The target is a DUF4440 domain-containing protein from Kineosporiaceae, possibly just one domain of it: MTPCRHVLDPAAPDVGPADLDDVVARELALLDPAVRRSRARLEQLLDERFTEVGASGRTYDRGAVVALLLDEGATAAVPVADVEAAAVAPGAVLVTYLSDPAHRPARRSSLWRRGPDGWRLRHHQGTSVPGPDV

The starting design is an 83-residue minibinder: GRIELTEEQEEELLRRARRRYRELAARGIQNAGYLSELMDAVAEEYLGGNLPSDEDYLRIRRRFVRIVREERARSGLSSSSSQ

Modelled complex:
Amino acid sequence: MTPCRHVLDPAAPDVGPADLDDVVARELALLDPAVRRSRARLEQLLDERFTEVGASGRTYDRGAVVALLLDEGATAAVPVADVEAAAVAPGAVLVTYLSDPAHRPARRSSLWRRGPDGWRLRHHQGTSVPGPDV
Amino acid sequence: GRIELTEEQEEELLRRARRRYRELAARGIQNAGYLSELMDAVAEEYLGGNLPSDEDYLRIRRRFVRIVREERARSGLSSSSSQ
């Protein structure tokens, strides 16, 4: 069970509670190993201009991320905590959460944009948090 | 700053990444996206703010993923749990 805090914005009236639920479900789908092994599912969730910033500061485009995920073959879903979805502008939702809190925690931000075919992830960045051993 | 890795630095980066993988795998930690982020974290720890060229980094990352896939194949994990 993943509790999620919704933050609505009167200045973004086109983004309602159902949209925030949809975006959170899509974010969590990207953490699912079955989705991460499917090119079709990944390409449906990632915007054409998607970018990601890795821990080293490198930016990866959509094609590079899809290829790396397909090669990796993950077998377990990523646990998350502190999930918040906020309407931040018309057609724009910011999702923030803590991934893998027990082992390799990272604070994550995902910017989702509404497109003609639904919500797609435009940008993702994670920042490592010092672990219990620090 | 951008740096050109020596062969020794590349091998050490891979050694650290492989060690970190084995430690996490022994604890049952196999999160989705795990290898990509593990390699990035190890590179940050070992090289600090001195980033390798894009070409070097991508080549080394592919080597790391191959090593892990080979280790998984020897342990049988990739064939039994993926379905």
């Amino acid at each position: 069970m993943t509790p999620c805090r919704h933050v609505l914005d009167p200045a973004a009236p086109d983004v309602g509670p159902a949209d925030l639920d949809d975006v959170v479900a899509r974010e969590l789908a990207l953490l699912d190993p079955a989705v991460r092994r499917s090119r079709a599912r990944l390409e449906q969730l990632l915007d054409e201009r998607f970018t990601e910033v890795g821990a080293s500061g490198r930016t990866y485009d959509r094609g590079a991320v899809v290829a790396l995920l397909l090669d990796e073959g993950a077998t377990a879903a990523v646990p998350v905590a502190d999930v918040e979805a906020a309407a931040v502008a018309p057609g724009a939702v910011l999702v923030t959460y803590l991934s893998d809190p027990a082992h390799r925690p990272a604070r994550r931000s995902s910017l989702w944009r509404r497109g003609p075919d639904g919500w797609r992830l435009r940008h993702h960045q994670g920042t490592s948090v010092p672990g219990p051993d620090v | 700053g951008r740096i050109e890795l020596t062969e020794e630095q590349e091998e050490e980066l891979l050694r650290r990444a492989r060690r970190r993988y084995r430690e996490l795998a022994a604890r049952g930690i196999q999160n989705a996206g795990y290898l990509s982020e593990l390699m990035d974290a190890v590179a940050e720890e070992y090289l600090g703010g001195n980033l390798p060229s894009d070409e070097d980094y991508l080549r080394i990352r592919r080597r790391f993923v191959r090593i892990v896939r080979e280790e998984r194949a020897r342990s049988g994990l990739s064939s039994s749990s993926s379905q």

On the target, the site takes in a helical stretch with Ala64, Leu68, Asp71 and Glu72, strands bearing Glu52, Arg58, Tyr60 and Arg108, and loops that include Ser56, Thr75, His103, Arg104 and Asp133. The starting binder cannot be placed on the target with any certainty. All structures and binding effects here are computed estimates that would need testing by experiment.

The first mutant has glutamine in place of Arg2 and serine in place of Asn31, both in loops, and is predicted to bind better. The binder now settles into a definite position, with the small hydroxyl side chain of Ser31 hydrogen-bonding to the target's Asp100. Gln2 makes no lasting contact, though the two effects cannot be separated. This becomes the parent sequence, the best so far and the basis for further substitutions.

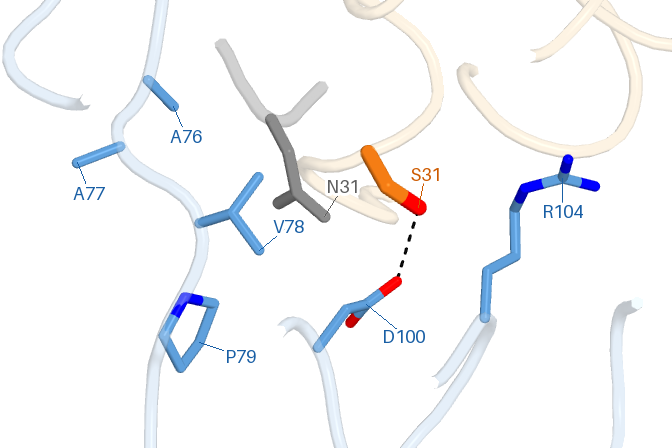
Serine in place of Asn31 near the target's Asp100 and Arg104, with the old side chain gray, the new one orange and target residues blue. These views use one predicted model apiece and draw its polar contacts as dashes; the text follows the consensus of the predictions, so the two can differ.

With histidine in place of Leu24 and glutamate in place of Arg27 in helix 1, plus tyrosine in place of loop residue Gln30, the modelled interaction gets much weaker. No reliable placement remains. In the parent, Leu24 rests against the target's Arg104 and Asp133, Gln30 lies along target residues 76 to 78, and Arg27 forms a salt bridge with that same Asp133. Reversing the charge opposite an aspartate is a likely culprit.

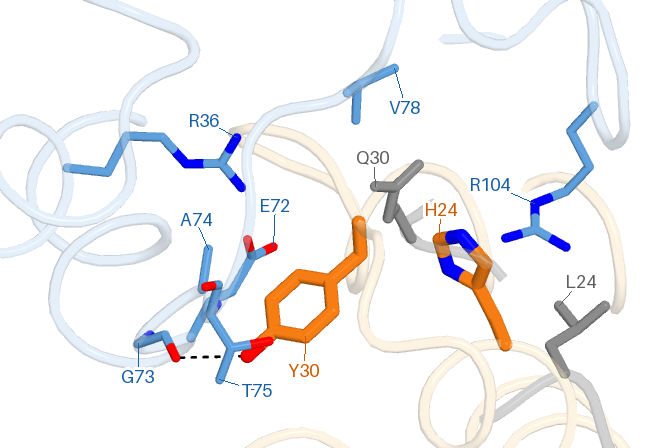
Tyrosine in place of Gln30 and histidine in place of Leu24, with the target's Arg36, Val78 and Arg104.

Serine in place of loop residue Tyr34, with histidine in place of Arg61 and alanine in place of Val65 in helix 3, comes out far ahead in the prediction. His61 keeps the arginine's contact with the target's Leu68 and adds a hydrogen bond to its Glu72, while Ala65 fits against its Asp71. Ser34 largely gives up the tyrosine's contacts with the target's Arg36 and Val78. The binder's Tyr57 now reaches the target's Tyr60 and Ser31 lets go of Asp100, suggesting that smaller side chains let the binder reseat itself. All three substitutions are kept.

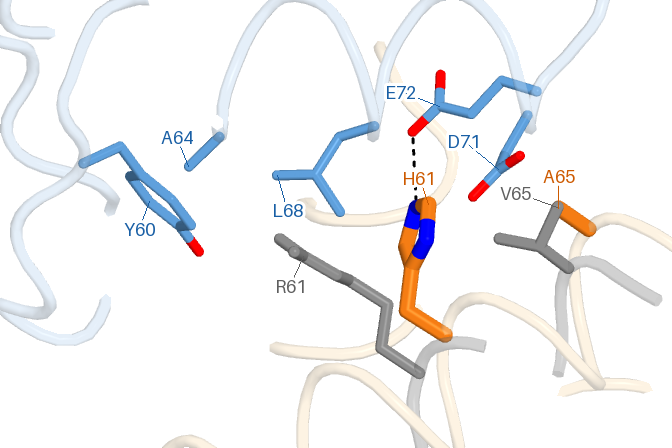
Histidine in place of Arg61 and alanine in place of Val65, beside the target's Leu68, Asp71 and Glu72.

Methionine in place of Leu24, together with glutamine in place of Glu37 in helix 2, is predicted to bind much worse. The model loses any clear binding position. Leu24 had touched the target's Asp133, and Glu37 had formed a salt bridge with the target's Arg108. Glutamine has a similar shape but no charge, so the missing bridge is a plausible cause.

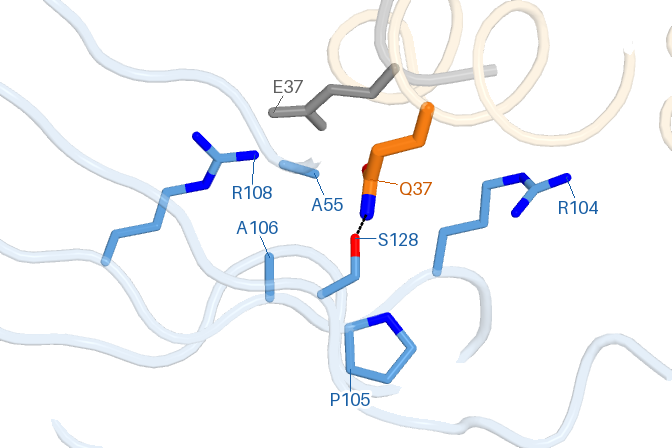
Glutamine in place of Glu37, near the target's Arg104 and Arg108.

A mutant with tyrosine in place of Ala32 and isoleucine in place of Ser53, both in loops, falls far behind in the prediction. Its placement is uncertain too. The original residues only graze the target's Asp100 and Arg58, respectively, so lost contacts explain little; added bulk may disturb the loops.

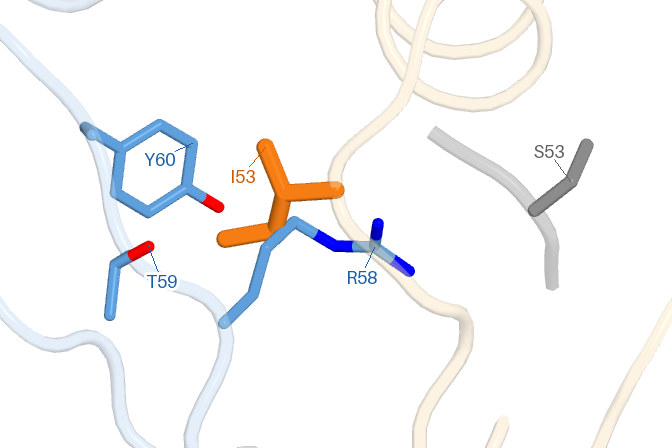
Isoleucine in place of Ser53, overlaid on the parent's position near the target's Arg58 and Tyr60.

With alanine in place of Ser36 in helix 2 and tyrosine in place of Leu58 in helix 3, the modelled interaction gets much stronger. The leucine touched only the target's Leu68, whereas the broader ring also meets its Tyr60, probably covering this hydrophobic patch more fully. Ala36 retains the backbone hydrogen bond to the target's Glu72 and may favor the helix. Both enter the parent sequence.

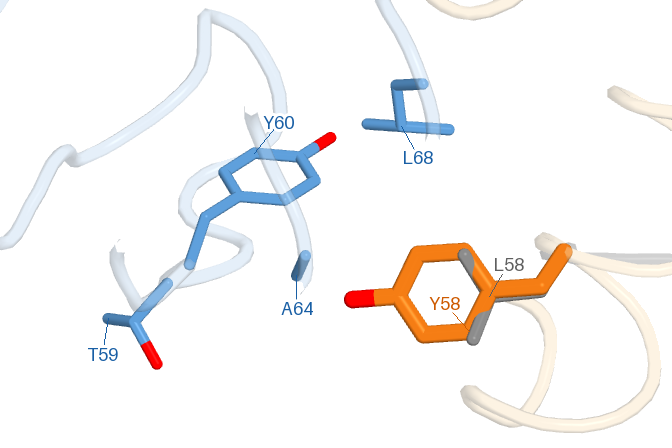
Tyrosine in place of Leu58, with the target's Tyr60, Ala64 and Leu68.

Phenylalanine in place of Tyr57 and proline in place of Ile67, both in helix 3, give a mutant predicted to bind better. Phe57 loses a hydrogen bond to the target's Tyr60 but still lies against that residue and Arg58, and now reaches the target's Leu68, a suitable partner for a nonpolar ring. The binder's Glu37 and Asp40 gain hydrogen bonds to the target's Ala55 backbone and Ser56, while two others from helix 3 are lost. Position 67 makes no persistent contact, and proline usually strains a helix, so its role is unclear. Both are carried forward.

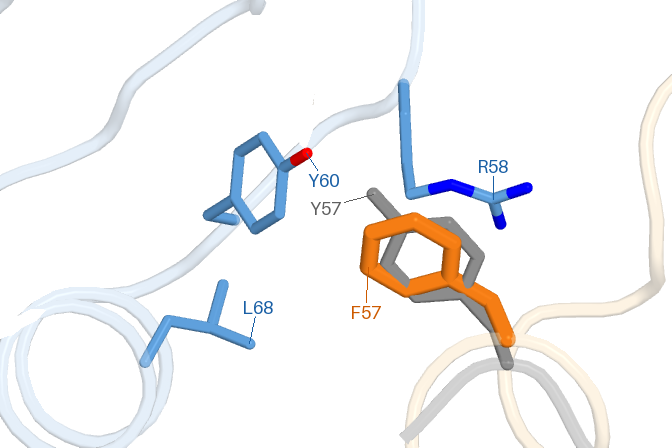
Phenylalanine in place of Tyr57, among the target's Arg58, Tyr60 and Leu68.

Alanine in place of Leu35 in helix 2, paired with histidine in place of Arg72 in helix 3, comes out far behind in the prediction. Ala35 preserves the contacts with the target's Glu72. The shorter His72 still touches the target's Thr75 but misses the arginine's hydrogen bond to the Glu72 backbone. Trimming Leu35 might also loosen the binder's own packing.

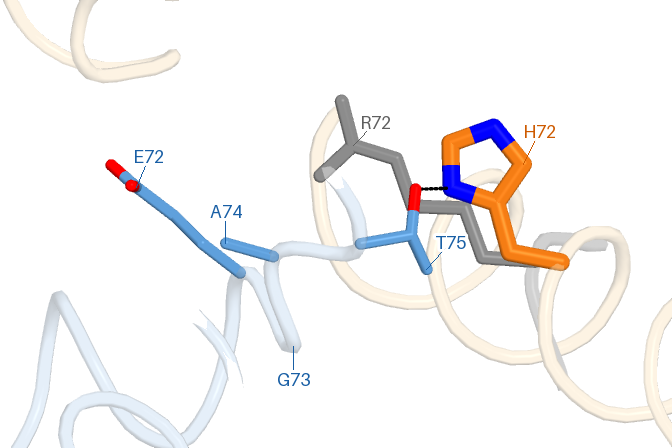
Histidine in place of Arg72, near the target's Glu72 and Thr75.

The modelled interaction gets weaker with arginine in place of Leu51 and tryptophan in place of Pro52 in a loop, plus histidine in place of Arg69 in helix 3. His69 still hydrogen-bonds to the target's backbone but lacks the salt bridge to its Asp71. Trp52 loses the backbone hydrogen bond to the target's Arg58, and position 51, already marginal, drifts out of contact. Either lost bond could matter.

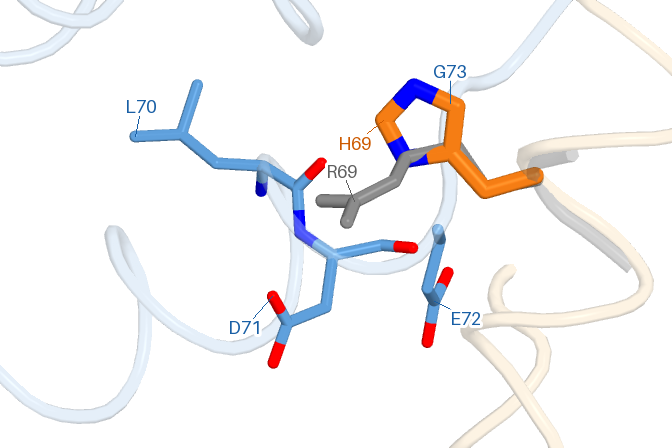
Histidine in place of Arg69, alongside the target's Leu70, Asp71 and Glu72.

Lysine in place of Glu37 and glutamine in place of Pro52 leave the binder predicted to bind much worse. It has no dependable position. Although Glu37 sits near the like-charged Glu52 of the target, lysine would turn its attraction to the target's Arg108 into repulsion. Removing the proline may also relax the loop that bonds to the target's Arg58.

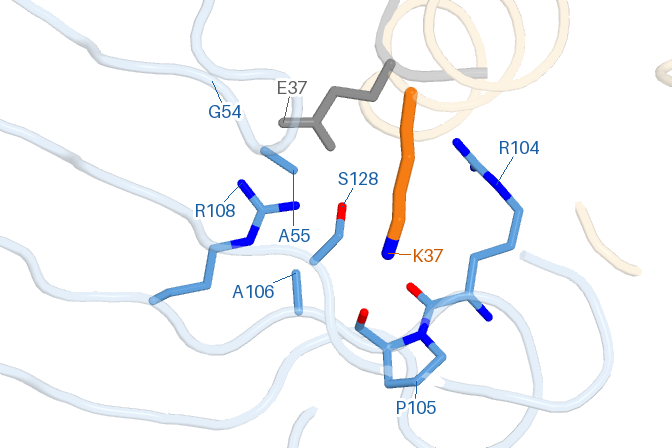
Lysine in place of Glu37, overlaid on the parent's position near the target's Ala55, Arg104 and Arg108.

With histidine in place of Leu24 and tyrosine in place of Arg69, the mutant comes out behind in the prediction. His24 only brushes the target's Asp133 and nearby residues. Of the arginine's contacts along target residues 70 to 73, Tyr69 retains just Gly73, and the binder's Arg66 also loses its salt bridge to the target's Asp71. That acidic patch appears to prefer a flexible positive side chain.

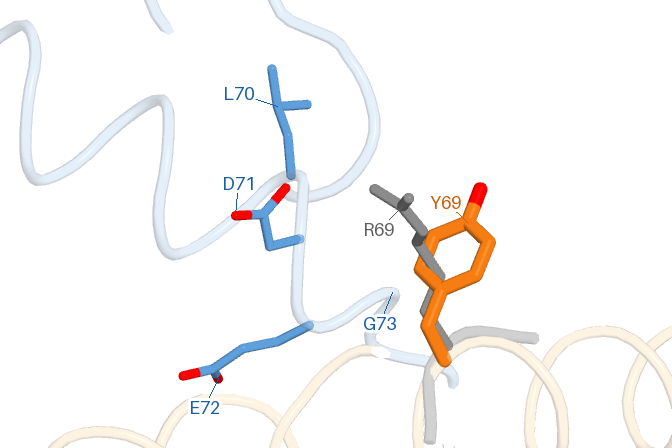
Tyrosine in place of Arg69, with the target's Asp71, Glu72 and Gly73.

Methionine in place of Ser34 and phenylalanine in place of Tyr58 leave predicted binding about the same. Phe58 covers the target's Tyr60, Ala64 and Leu68 as the tyrosine did, suggesting that the ring matters more than its hydroxyl. Met34 reaches the target's Val78, but a few contacts elsewhere lapse. The parent sequence stays.

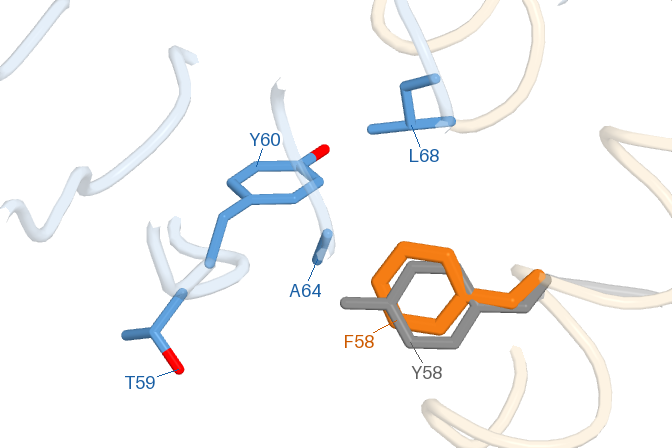
Phenylalanine in place of Tyr58, beside the target's Tyr60, Ala64 and Leu68.

For histidine in place of Ile29 and tyrosine in place of Gly33, both in a loop, the prediction is essentially level. His29 keeps the contact with the target's His103 and adds a hydrogen bond, perhaps one of little value in competition with water. Position 33 has no regular target partner either way. Neither substitution is adopted.

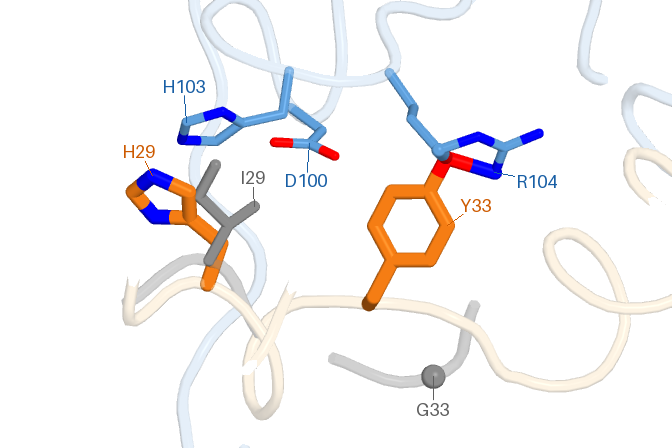
Tyrosine in place of Gly33 and histidine in place of Ile29, with the parent overlaid on the mutant's position near the target's Asp100, His103 and Arg104.

Tryptophan in place of Leu38 in helix 2 and glutamate in place of Ser53 make the modelled interaction much weaker. The binder can no longer be placed reliably. Leu38 had nestled against the target's Arg104, where an indole ring may not fit. Ser53 only skims the target's Arg58, but both mutants that replace it fare badly in the model, so it may help shape its loop.

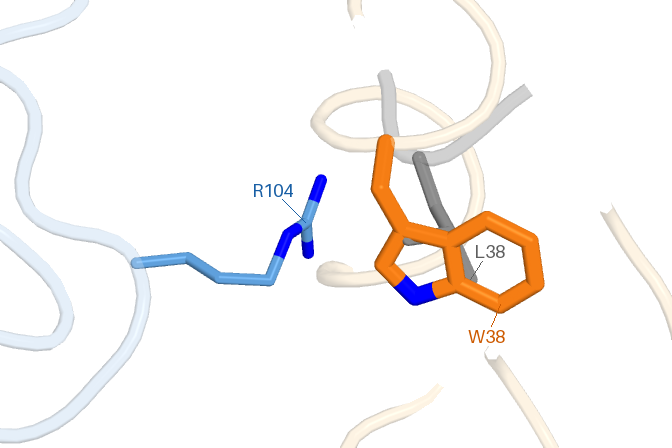
Tryptophan in place of Leu38, overlaid on the parent's position next to the target's Arg104.

A mutant carrying glycine in place of Ala65 and glutamine in place of Arg72 is predicted to bind much worse. Without its methyl group, position 65 scarcely meets the target's Asp71 and Glu72, and glycine tends to loosen helices. Gln72 loses both the hydrogen bond to the target's Glu72 backbone and the contact with its Thr75. The binder's Arg66 salt bridge goes too, as though this part of helix 3 has slackened its grip.

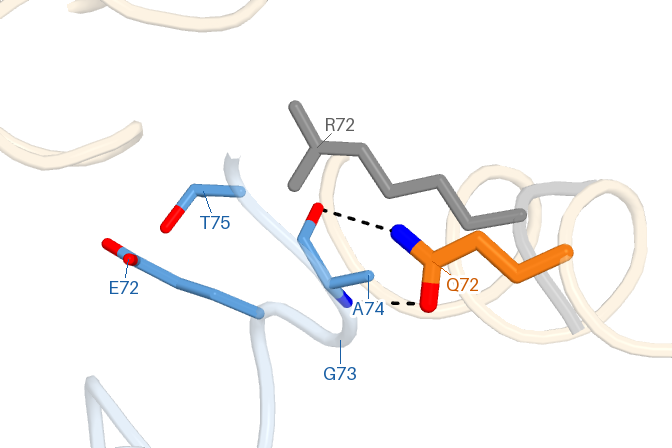
Glutamine in place of Arg72, near the target's Glu72, Gly73 and Thr75.

Arginine in place of Leu24, valine in place of Ile29 and alanine in place of Leu35 come out far behind in the prediction. Arg24 leaves the target's Asp133 and lies against its Arg104, putting two positive charges together. Val29 still touches the target's His103, but Ala35 loses the backbone hydrogen bond to its Glu72, and the binder's Leu38 parts from Arg104. Repulsion and a displaced helix 2 may both contribute.

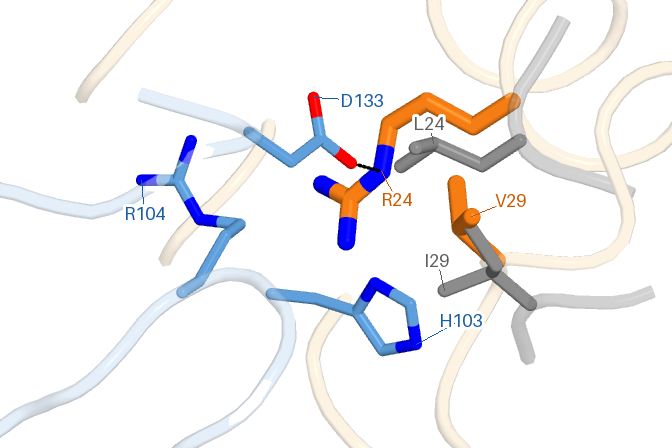
Arginine in place of Leu24 and valine in place of Ile29, with the target's His103, Arg104 and Asp133.

With threonine in place of Ala65 and histidine in place of Arg72, the modelled interaction gets weaker. Thr65 keeps the contacts with the target's Asp71 and Glu72, but His72 again misses the hydrogen bond to the target's backbone. The binder's Arg66 and Tyr58 also lose hold of the target's Asp71 and Tyr60, respectively. All three mutants lacking Arg72 trail in the prediction, though each carries another substitution.

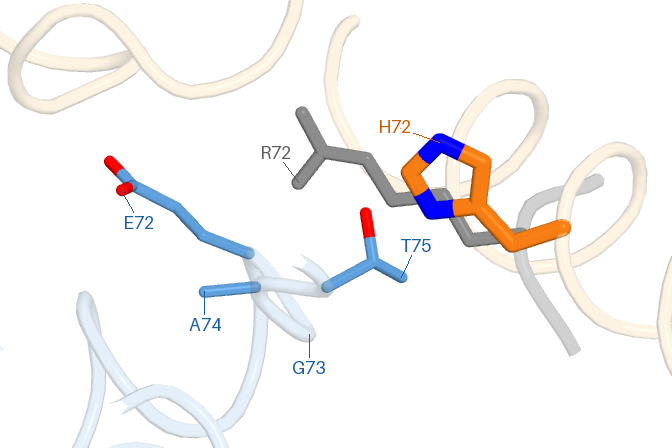
Histidine in place of Arg72, beside the target's Glu72, Gly73 and Thr75.

The best design is therefore the parent sequence carrying Gln2, Ser31, Ser34, Ala36, Phe57, Tyr58, His61, Ala65 and Pro67. It has a well-defined modelled interface and is predicted to bind far better than the start: GQIELTEEQEEELLRRARRRYRELAARGIQSAGSLAELMDAVAEEYLGGNLPSDEDFYRIHRRFARPVREERARSGLSSSSSQ

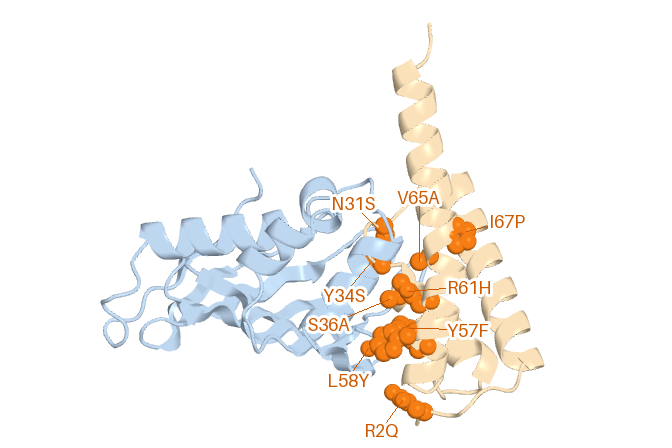
The final complex, with the target pale blue, the binder pale orange and side chains that differ from the start as orange spheres.

Substitutions always came in groups, so preferences at single positions remain inferences. The predictions favor aromatic rings at binder positions 57 and 58 over the target's Tyr60 and Leu68, with phenylalanine or tyrosine serving at 58. Along the target's Asp71 and Glu72, they favor a hydrogen-bonding histidine at 61, a compact alanine at 65 and arginines at 66, 69 and 72, while the binder's backbone at 35 and 36 also bonds to Glu72.

Elsewhere, the favored design pairs opposite charges: its Glu37 with the target's Arg108, its Asp40 and Asp54 with the target's Arg58, and its Arg27 with the target's Asp133. The predictions also favor retaining the binder's leucines at 24, 35 and 38, along with Pro52 and Ser53. They argue against removing or reversing the charges at 27, 37, 69 and 72, placing glycine at 65, or bringing extra bulk or positive charge up against the target's Arg104.